Designing a minibinder against the cytochrome bc1 Rieske iron-sulfur subunit

Target, the cytochrome bc1 complex Rieske iron-sulfur subunit from Actinomycetes: MDLSRRSTLGGFTAAGLALPTLAACGGGDSPSKATDPGTGTGTSATPSAPADESESSSPPSAEASTGLLSTEDVPVGGGVILAEEKLVVTQPTAGEFKGFTAVCTHQGCIVSAVSTTIDCGCHQSKFSLSDGSVQGGPAPSPLESRDLSVTGDQINLD

Starting binder: QRRRLRRRLYYRYQYYLYMMREYQEQLQQLQQQQRVYEQEIQLLQRMIRRDPKNRDKLEKKLRRVQRQYEENQEQIEQVQQQMQMQMILFFLQ

Predicted complex (target, then binder):
């Protein structure tokens, strides 16, 4: 499926130009269209956690999963964002899964990352992995909870 | 007279800076959204490999997220184009 022929932006490298002069604003007025956004750390530093998964192979056989998500895809102390469902799924402690709306209560942006908090990048609101409460930033209220069903290794939205 | 001209140039420059800041914020939001779509695409691709029984359902969802990714990419390009145009218009004055 090559749907990106409009923008081959997977290799966004050539278009990196679009940001540099303006994001850096420090380039000030040197219209040298400097090309690189400066090394802002945008490079995906893959945090290679070469997880030493001691175990790549205890295959639980795929039971009839209708799964929205597998439990193994949700990091402990972190979470996963499902944009179409507007849902963030967290695992604040091992074996506990929580669901919340991904719609930030400040201005309706979709949250953009999950670290030790659920992070909205529009204005830096942060929410608890455990109960969605505001942990920082301008959001006025917690994220609404969404009930999950966990059956075996599959997570579904109720 | 000369003071008035300096004031007019100052206000034009401040308006230019304001517009460019607004575009930068919009672009940053779109780029954050793009990263979310990329991560979801990668997740769905892993799920499809692990669960052949639900392949059709998961592939339909993958195609929807890929379409959202493409639409968002178009918006990124439009904002970048508007930023370039603002730069050109300012320097032609």
């Amino acid at each position: 499926m090559d749907l990106s022929r409009r923008s081959t932006l997977g290799g966004f490298t050539a278009a990196g130009l679009a940001l540099p002069t303006l994001a850096a604003c420090g380039g000030g007025d040197s219209p040298s269209k400097a090309t690189d956004p400066g090394t802002g750390t945008g490079t995906s530093a893959t945090p290679s956690a070469p997880a030493d998964e001691s175990e790549s192979s205890s295959p639980p056989s795929a039971e009839a999963s209708t799964g929205l998500l597998s439990t193994e895809d949700v990091p402990v102390g972190g979470g996963v964002i499902l944009a179409e469902e507007k849902l963030v799924v967290t695992q604040p402690t091992a074996g506990e899964f929580k669901g919340f709306t991904a719609v930030c209560t400040h201005q309706g942006c979709i949250v953009s990352a999950v670290s030790t908090t659920i992070d909205c990048g529009c204005h830096q609101s942060k929410f608890s992995l455990s109960d969605g409460s505001v942990q920082g930033g301008p959001a006025p209220s917690p994220l609404e909870s969404r009930d999950l069903s966990v059956t075996g290794d599959q997570i579904n939205l109720d | 007279q000369r003071r008035r001209l300096r004031r007019r140039l100052y206000y034009r420059y401040q308006y230019y800076l304001y517009m460019m800041r607004e575009y930068q914020e919009q672009l940053q939001q779109l780029q954050q959204q793009q990263r979310v779509y990329e991560q979801e695409i990668q997740l769905l691709q892993r799920m499809i490999r692990r669960d052949p029984k639900n392949r059709d359902k998961l592939e339909k969802k993958l195609r929807r997220v890929q379409r959202q990714y493409e639409e968002n990419q178009e918006q990124i390009e439009q904002v970048q184009q508007q930023m370039q145009m603002q730069m050109i218009l300012f320097f032609l004055q």

All structures and effects on binding described here are computed predictions, not measurements.

1. The starting binder is the first template, meaning the best design so far, and receives Gln26→Tyr, Arg50→Lys and Lys60→Arg. Of these binder residues, only Arg50 steadily touches the target, packing against its Glu72 and forming salt bridges with Glu72 and Asp73. The substitutions are predicted to weaken binding. In a different pose, Lys50 keeps the salt bridges but loses the packing, so arginine's broad, flat tip may matter beyond its charge.

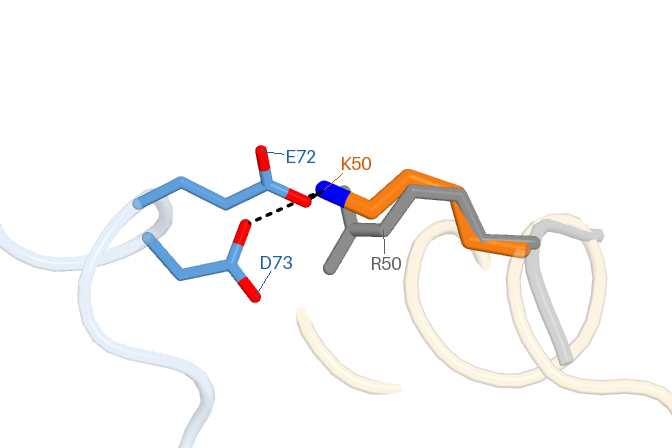
Arg50→Lys beside target Glu72 and Asp73, with the old side chain gray, the new one orange and target residues blue. In every panel, a dashed line is a polar contact in that particular model; some don't hold up in repeat predictions, and the text doesn't count them.

2. Leu5→Ser and Gln78→Glu replace residues with no steady target contact. Modelled in complex, this variant is seemingly no different as a binder. Neither new side chain engages the target, which probably explains the indifference.

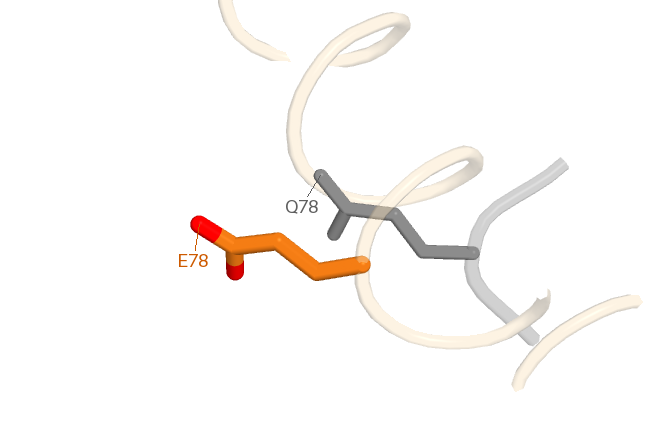
Gln78→Glu, with no target residue close enough to draw.

3. Arg50→Asn replaces the partner of target Glu72 and Asp73, while Glu74→Tyr alters a noncontacting position. The prediction is an affinity loss, and no reliable pose emerges. Short, neutral asparagine cannot form salt bridges, making position 50 the likelier cause.

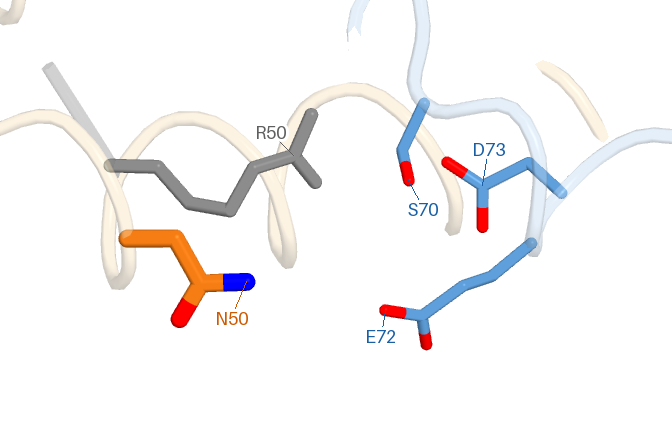
Arg50→Asn near target Ser70, Glu72 and Asp73.

4. Gln29→Glu changes a residue resting against target Cys122, alongside Gln73→Lys and Glu74→Arg, whose original residues lack stable contacts. Predicted affinity matches the template. Although the pose changes, Glu29 still rests on Cys122, suggesting that this contact depends more on shape than charge.

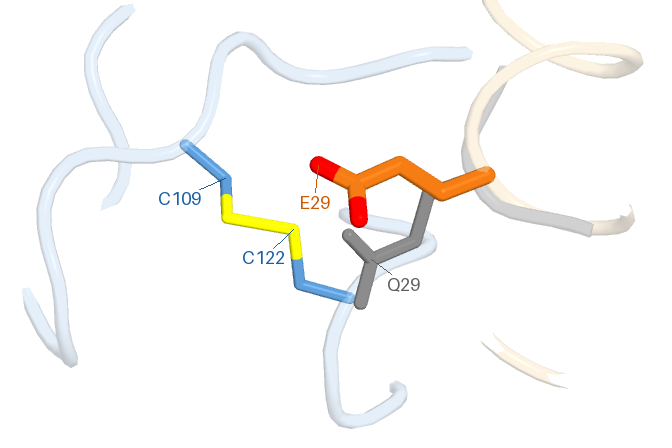
Gln29→Glu with target Cys109 and Cys122.

5. Glu70→Ile and Glu74→Tyr remove acids from the binder's second helix, neither consistently touching the target. With the template as baseline, computed affinity stays level. The replacements find no lasting partners either. Since Tyr74 is tolerated here, the loss in variant 3 points more firmly to Asn50.

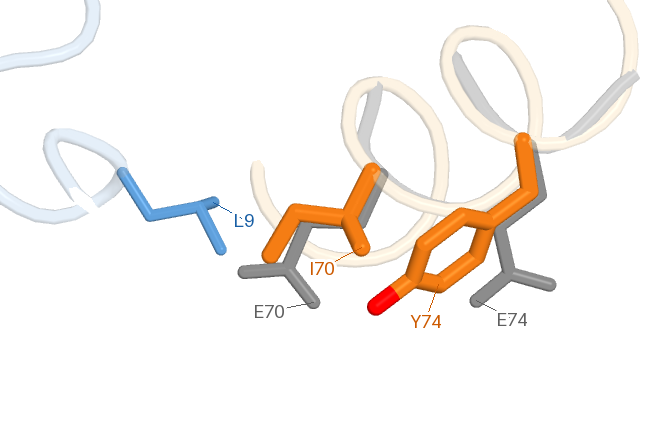
Glu70→Ile and Glu74→Tyr, with target Leu9.

6. Arg46→Tyr replaces a residue salt-bridged to target Asp73, and Glu74→Arg and Met83→Gln alter noncontacting sites. Together they are predicted to weaken binding greatly, and the model cannot place the binder with confidence. Arg74 was tolerated in variant 4, so suspicion falls on trading a positive charge for a bulky ring beside Asp73, though Gln83 is not excluded.

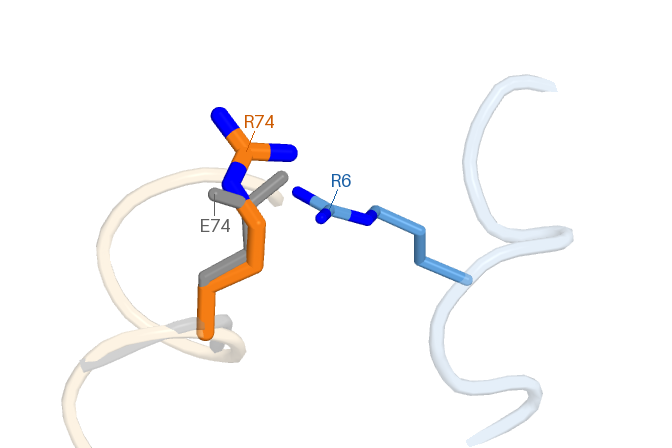
Glu74→Arg with target Arg6.

7. Gln33→Met and Lys57→Arg change residues that graze target Ile110 and Thr66, respectively, while Gln86→His changes one with no regular partner. The modelled variant is seemingly a stronger binder and becomes the template. In a new pose, Met33 packs against Ile110, Arg57 brushes Thr66 and Gly67, and His86 stays unengaged. Giving the target's isoleucine a hydrophobic partner is a plausible explanation, but no substitution is tested alone.

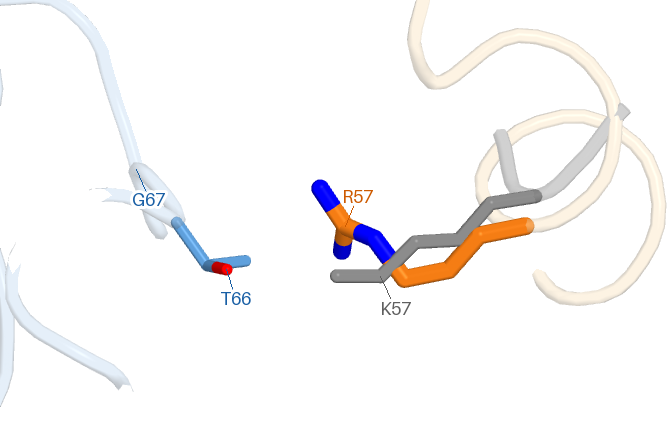
Lys57→Arg beside target Thr66 and Gly67.

8. Tyr23→Lys, Gln75→Tyr and Gln78→His all fall outside the steady interface. The result is predicted parity, and the new residues remain unengaged. As the pose shifts, binder Arg64 gains packing on target Glu84 while binder Gln28 loses its hydrogen bond to the target's Gly121 backbone, changes that may offset each other.

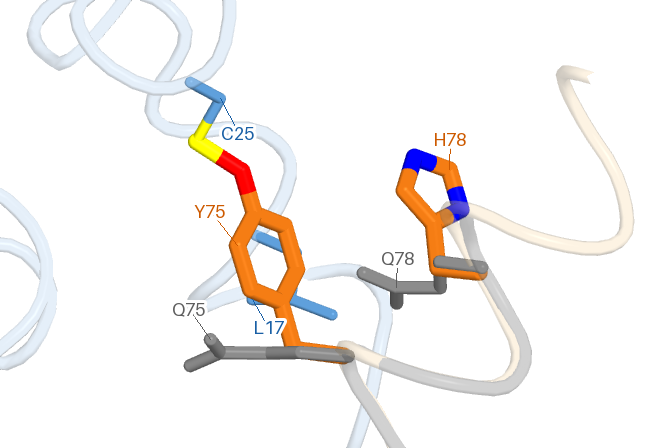
Gln75→Tyr and Gln78→His, with target Leu17 and Cys25.

9. Met33→Leu changes the residue lying against target Ile110, and Arg35→Ile replaces one with no lasting contact. Predicted affinity increases over the template, so both are carried forward. Leu33 keeps the Ile110 contact, and Ile35 just reaches target Ser112. Binder Val36 gains packing on target Ala83 and Ile110, and binder Gln39 hydrogen-bonds to the Ser112 backbone, while binder Gln29 leaves target Cys122. The branched side chains may together seat the first helix more snugly.

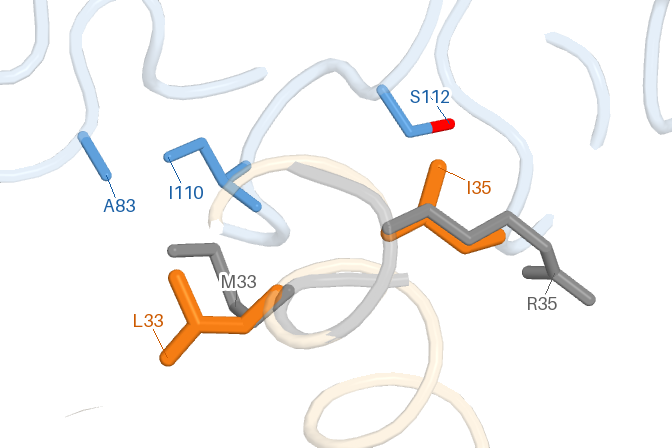
Met33→Leu and Arg35→Ile, with target Ala83, Ile110 and Ser112.

10. Leu9→Arg, Gln26→Tyr and Gln82→Glu replace residues without steady partners. They keep computed affinity at the template's level. Tyr26 now packs on target Leu19, but this contact outside the main site brings no evident benefit. Its tolerance here also makes it a less likely cause of the loss in variant 1.

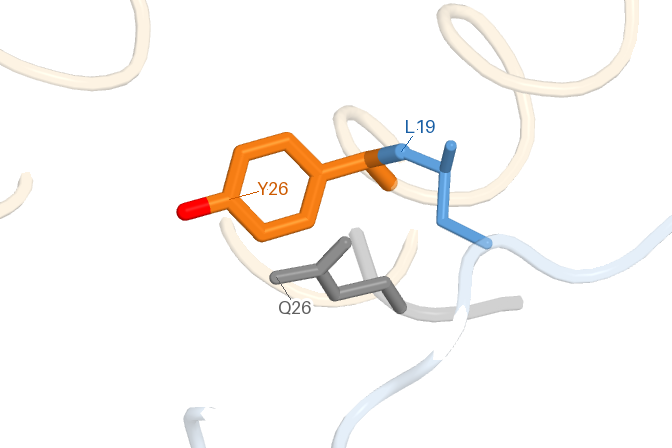
Gln26→Tyr with target Leu19.

11. Glu25→Lys, Glu40→Lys and Arg57→Thr come together. Binder Glu25 skims target Gln107 and His123. Binder Glu40 packs on target Leu82 and hydrogen-bonds to the Ala83 backbone, close to the like-charged Glu85. In this template, Arg57 packs on target Thr66 and hydrogen-bonds to the Gly67 backbone. The combination is predicted to weaken binding sharply, leaving no dependable pose. Lysine might seem a better neighbor for Glu85, but it cannot accept a hydrogen bond as glutamate does, and threonine probably lacks arginine's reach.

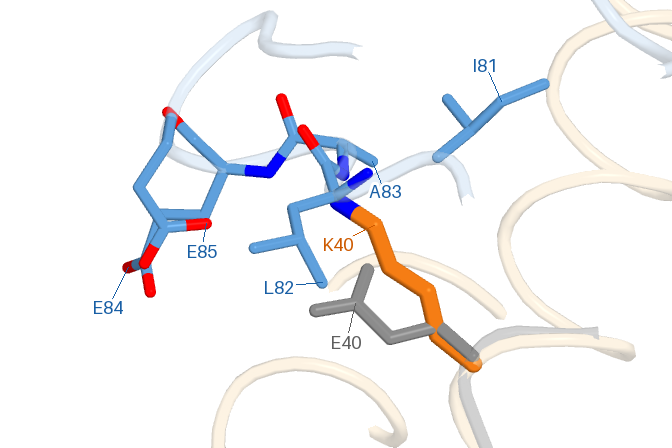
Glu40→Lys beside target Leu82, Ala83 and Glu85.

12. Gln24→Met, at a noncontacting site, accompanies Glu25→Lys near target Gln107 and His123 and Glu40→Ala at the contact with target Leu82 and Ala83. In the model this is seemingly a far weaker binder, with no trustworthy placement. Alanine would relieve any repulsion from target Glu85 but forfeit side-chain hydrogen bonding and much of the packing. Lys25 is shared with variant 11, however, and could contribute to both losses.

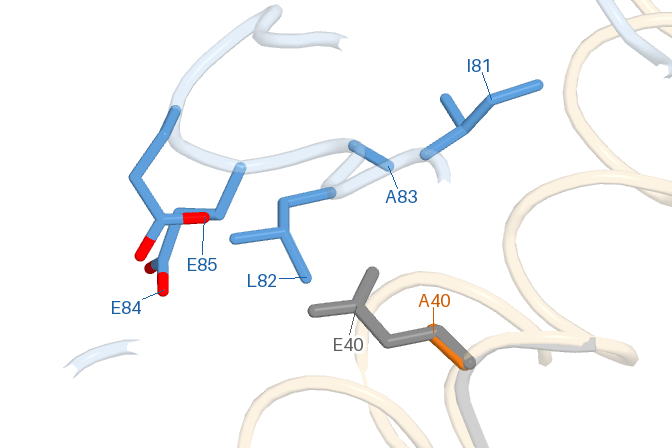
Glu40→Ala beside target Leu82, Ala83 and Glu85.

13. Glu25→Thr alters the light contact with target Gln107 and His123, Arg57→Lys the contact with target Thr66 and Gly67, and Phe91→Gln an unengaged position. A large affinity loss is predicted. Thr25 has no steady partner, and Lys57 keeps the packing but drops the backbone hydrogen bond. Binder Gln28 also loses its bond to target Gly121, and binder Gln32 its packing on target Ser112. Arginine's longer reach may matter, although Glu25 has again changed too.

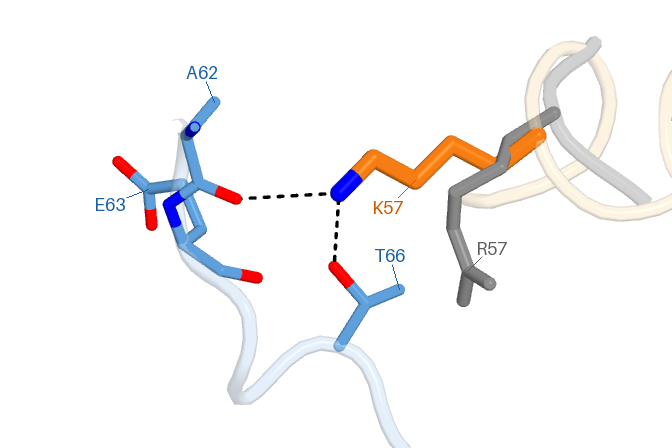
Arg57→Lys with target Ala62, Glu63 and Thr66.

14. Tyr13→Phe and Phe91→Trp swap noncontacting aromatics, while Gln39→Ser shortens the residue hydrogen-bonded to the target's Ser112 backbone. Modelled affinity matches the template. None of the new residues holds a contact, so the Gln39 bond appears dispensable.

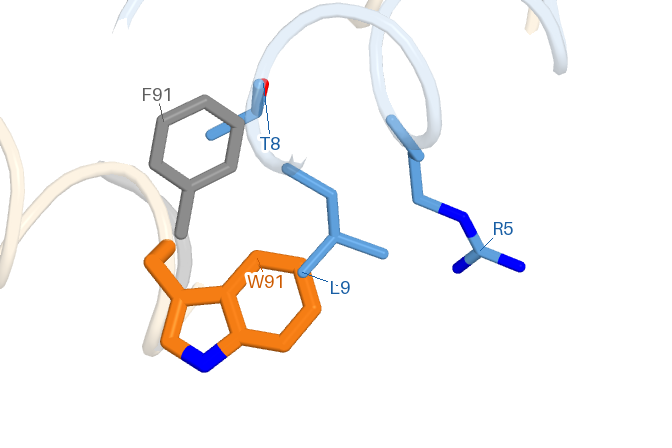
Phe91→Trp with target Arg5, Thr8 and Leu9.

15. Arg50→Lys revisits the contact with target Glu72 and Asp73, and Lys61→Arg changes the salt-bridge partner of target Glu85. Against the template, the pair lowers predicted affinity. Arg61 keeps its bridge and adds a hydrogen bond to the target's Leu68 backbone, but binder Gln39 and Arg57 lose their backbone bonds. Lys50 again retains its salt bridges without packing on Glu72, which, with variant 1, suggests that charge alone is insufficient there.

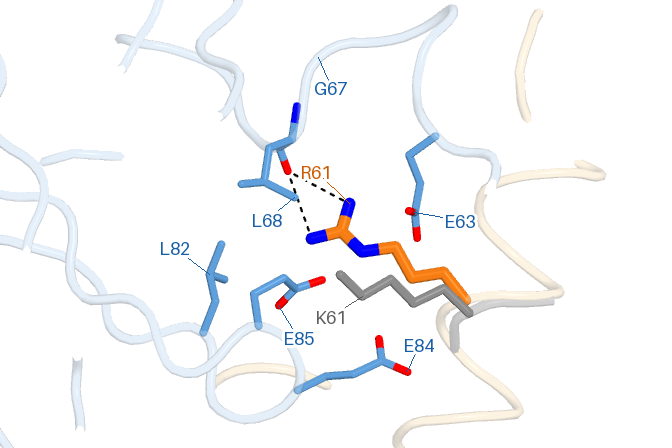
Lys61→Arg near target Leu68 and Glu85.

16. Gln29→Met, Met47→Tyr and Arg64→His replace residues that pack on target Cys109, Leu69 and Glu84, respectively, with Arg64 also forming a salt bridge. They are predicted to weaken binding severely. Tyr47 packs on target Thr66, Leu69, Ser70 and Asp73, hydrogen-bonding to the Ser70 backbone and to Asp73. But His64 hardly reaches Glu84, and Met29 moves to target Cys122 while binder Gln28 loses its hold on Gly121 and Cys122. These losses may outweigh the tyrosine's new contacts, or its bulk may help cause them.

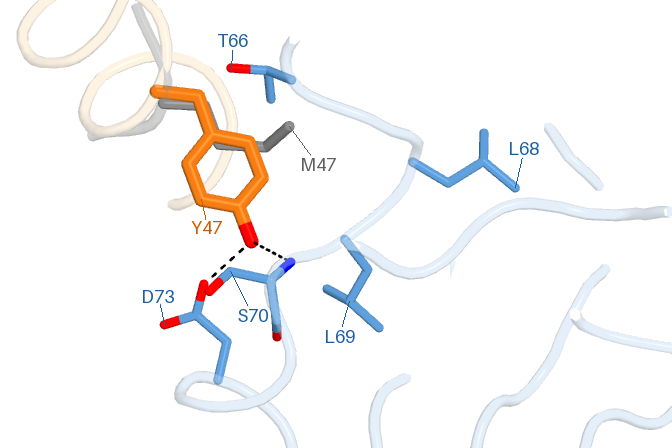
Met47→Tyr among target Thr66, Leu69, Ser70 and Asp73.

17. Tyr37→Met and Leu43→Tyr change residues lying against target Ala83 and Asp73, respectively. The modelled variant is seemingly a much weaker binder, and its position on the target is uncertain. Methionine may fail to replace the ring's flat surface, or tyrosine may crowd the space that leucine fills.

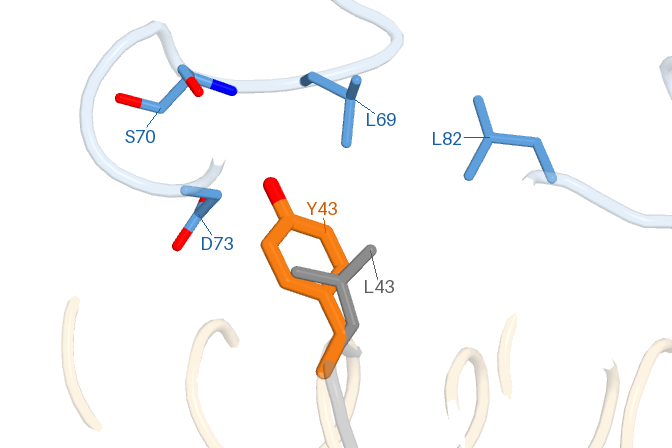
Leu43→Tyr near target Leu69, Asp73 and Leu82.

18. Glu40→Gln neutralizes the residue contacting target Leu82 and Ala83, and Leu43→Ala trims the one against target Asp73. The prediction is a steep affinity loss, with no convincing pose. Glutamine keeps glutamate's shape but is a weaker hydrogen-bond acceptor, and alanine probably leaves a gap. Either could be responsible.

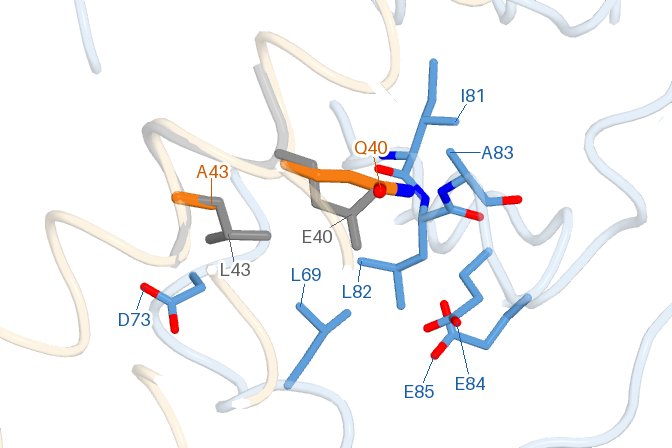
Glu40→Gln and Leu43→Ala, with target Asp73, Leu82, Ala83 and Glu85.

The best design is variant 9, which differs from the start by Gln33→Leu, Arg35→Ile, Lys57→Arg and Gln86→His. It is predicted to bind far better than the starting binder, with a confidently modelled interface.

Final binder: QRRRLRRRLYYRYQYYLYMMREYQEQLQQLQQLQIVYEQEIQLLQRMIRRDPKNRDRLEKKLRRVQRQYEENQEQIEQVQQQMQMHMILFFLQ

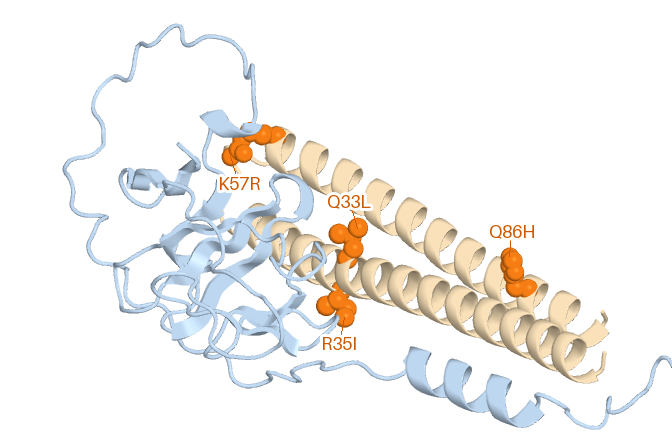
The final complex, with the target pale blue, the binder pale orange and side chains that differ from the start as orange spheres.

For this target, the predictions favor hydrophobic packing along the binder's first helix: Leu33 on target Ile110, Val36 among Ile81, Ala83, Ile110 and Ser112, Tyr37 on Ala83, Leu43 against Asp73 and Met47 on Leu69. Polar binder residues complete that face, with Gln28 bonding to the target's Gly121 and Cys122 backbone, Gln32 to Ser112, and Glu40 to the Ala83 backbone despite the nearby Glu85.

They also favor long, basic side chains around this core: binder Arg50 for target Glu72 and Asp73, Lys61 for Glu85, Arg64 for Glu84, and Arg57 for the Thr66 and Gly67 loop. The changes to avoid are lysine or shorter residues at binder positions 50 and 57, tyrosine at 46, resizing Leu43, and replacing Glu40 or Glu25, though each was tested only alongside other substitutions. Extra contacts alone, like those of Tyr26 or Tyr47, do not ensure better predicted binding.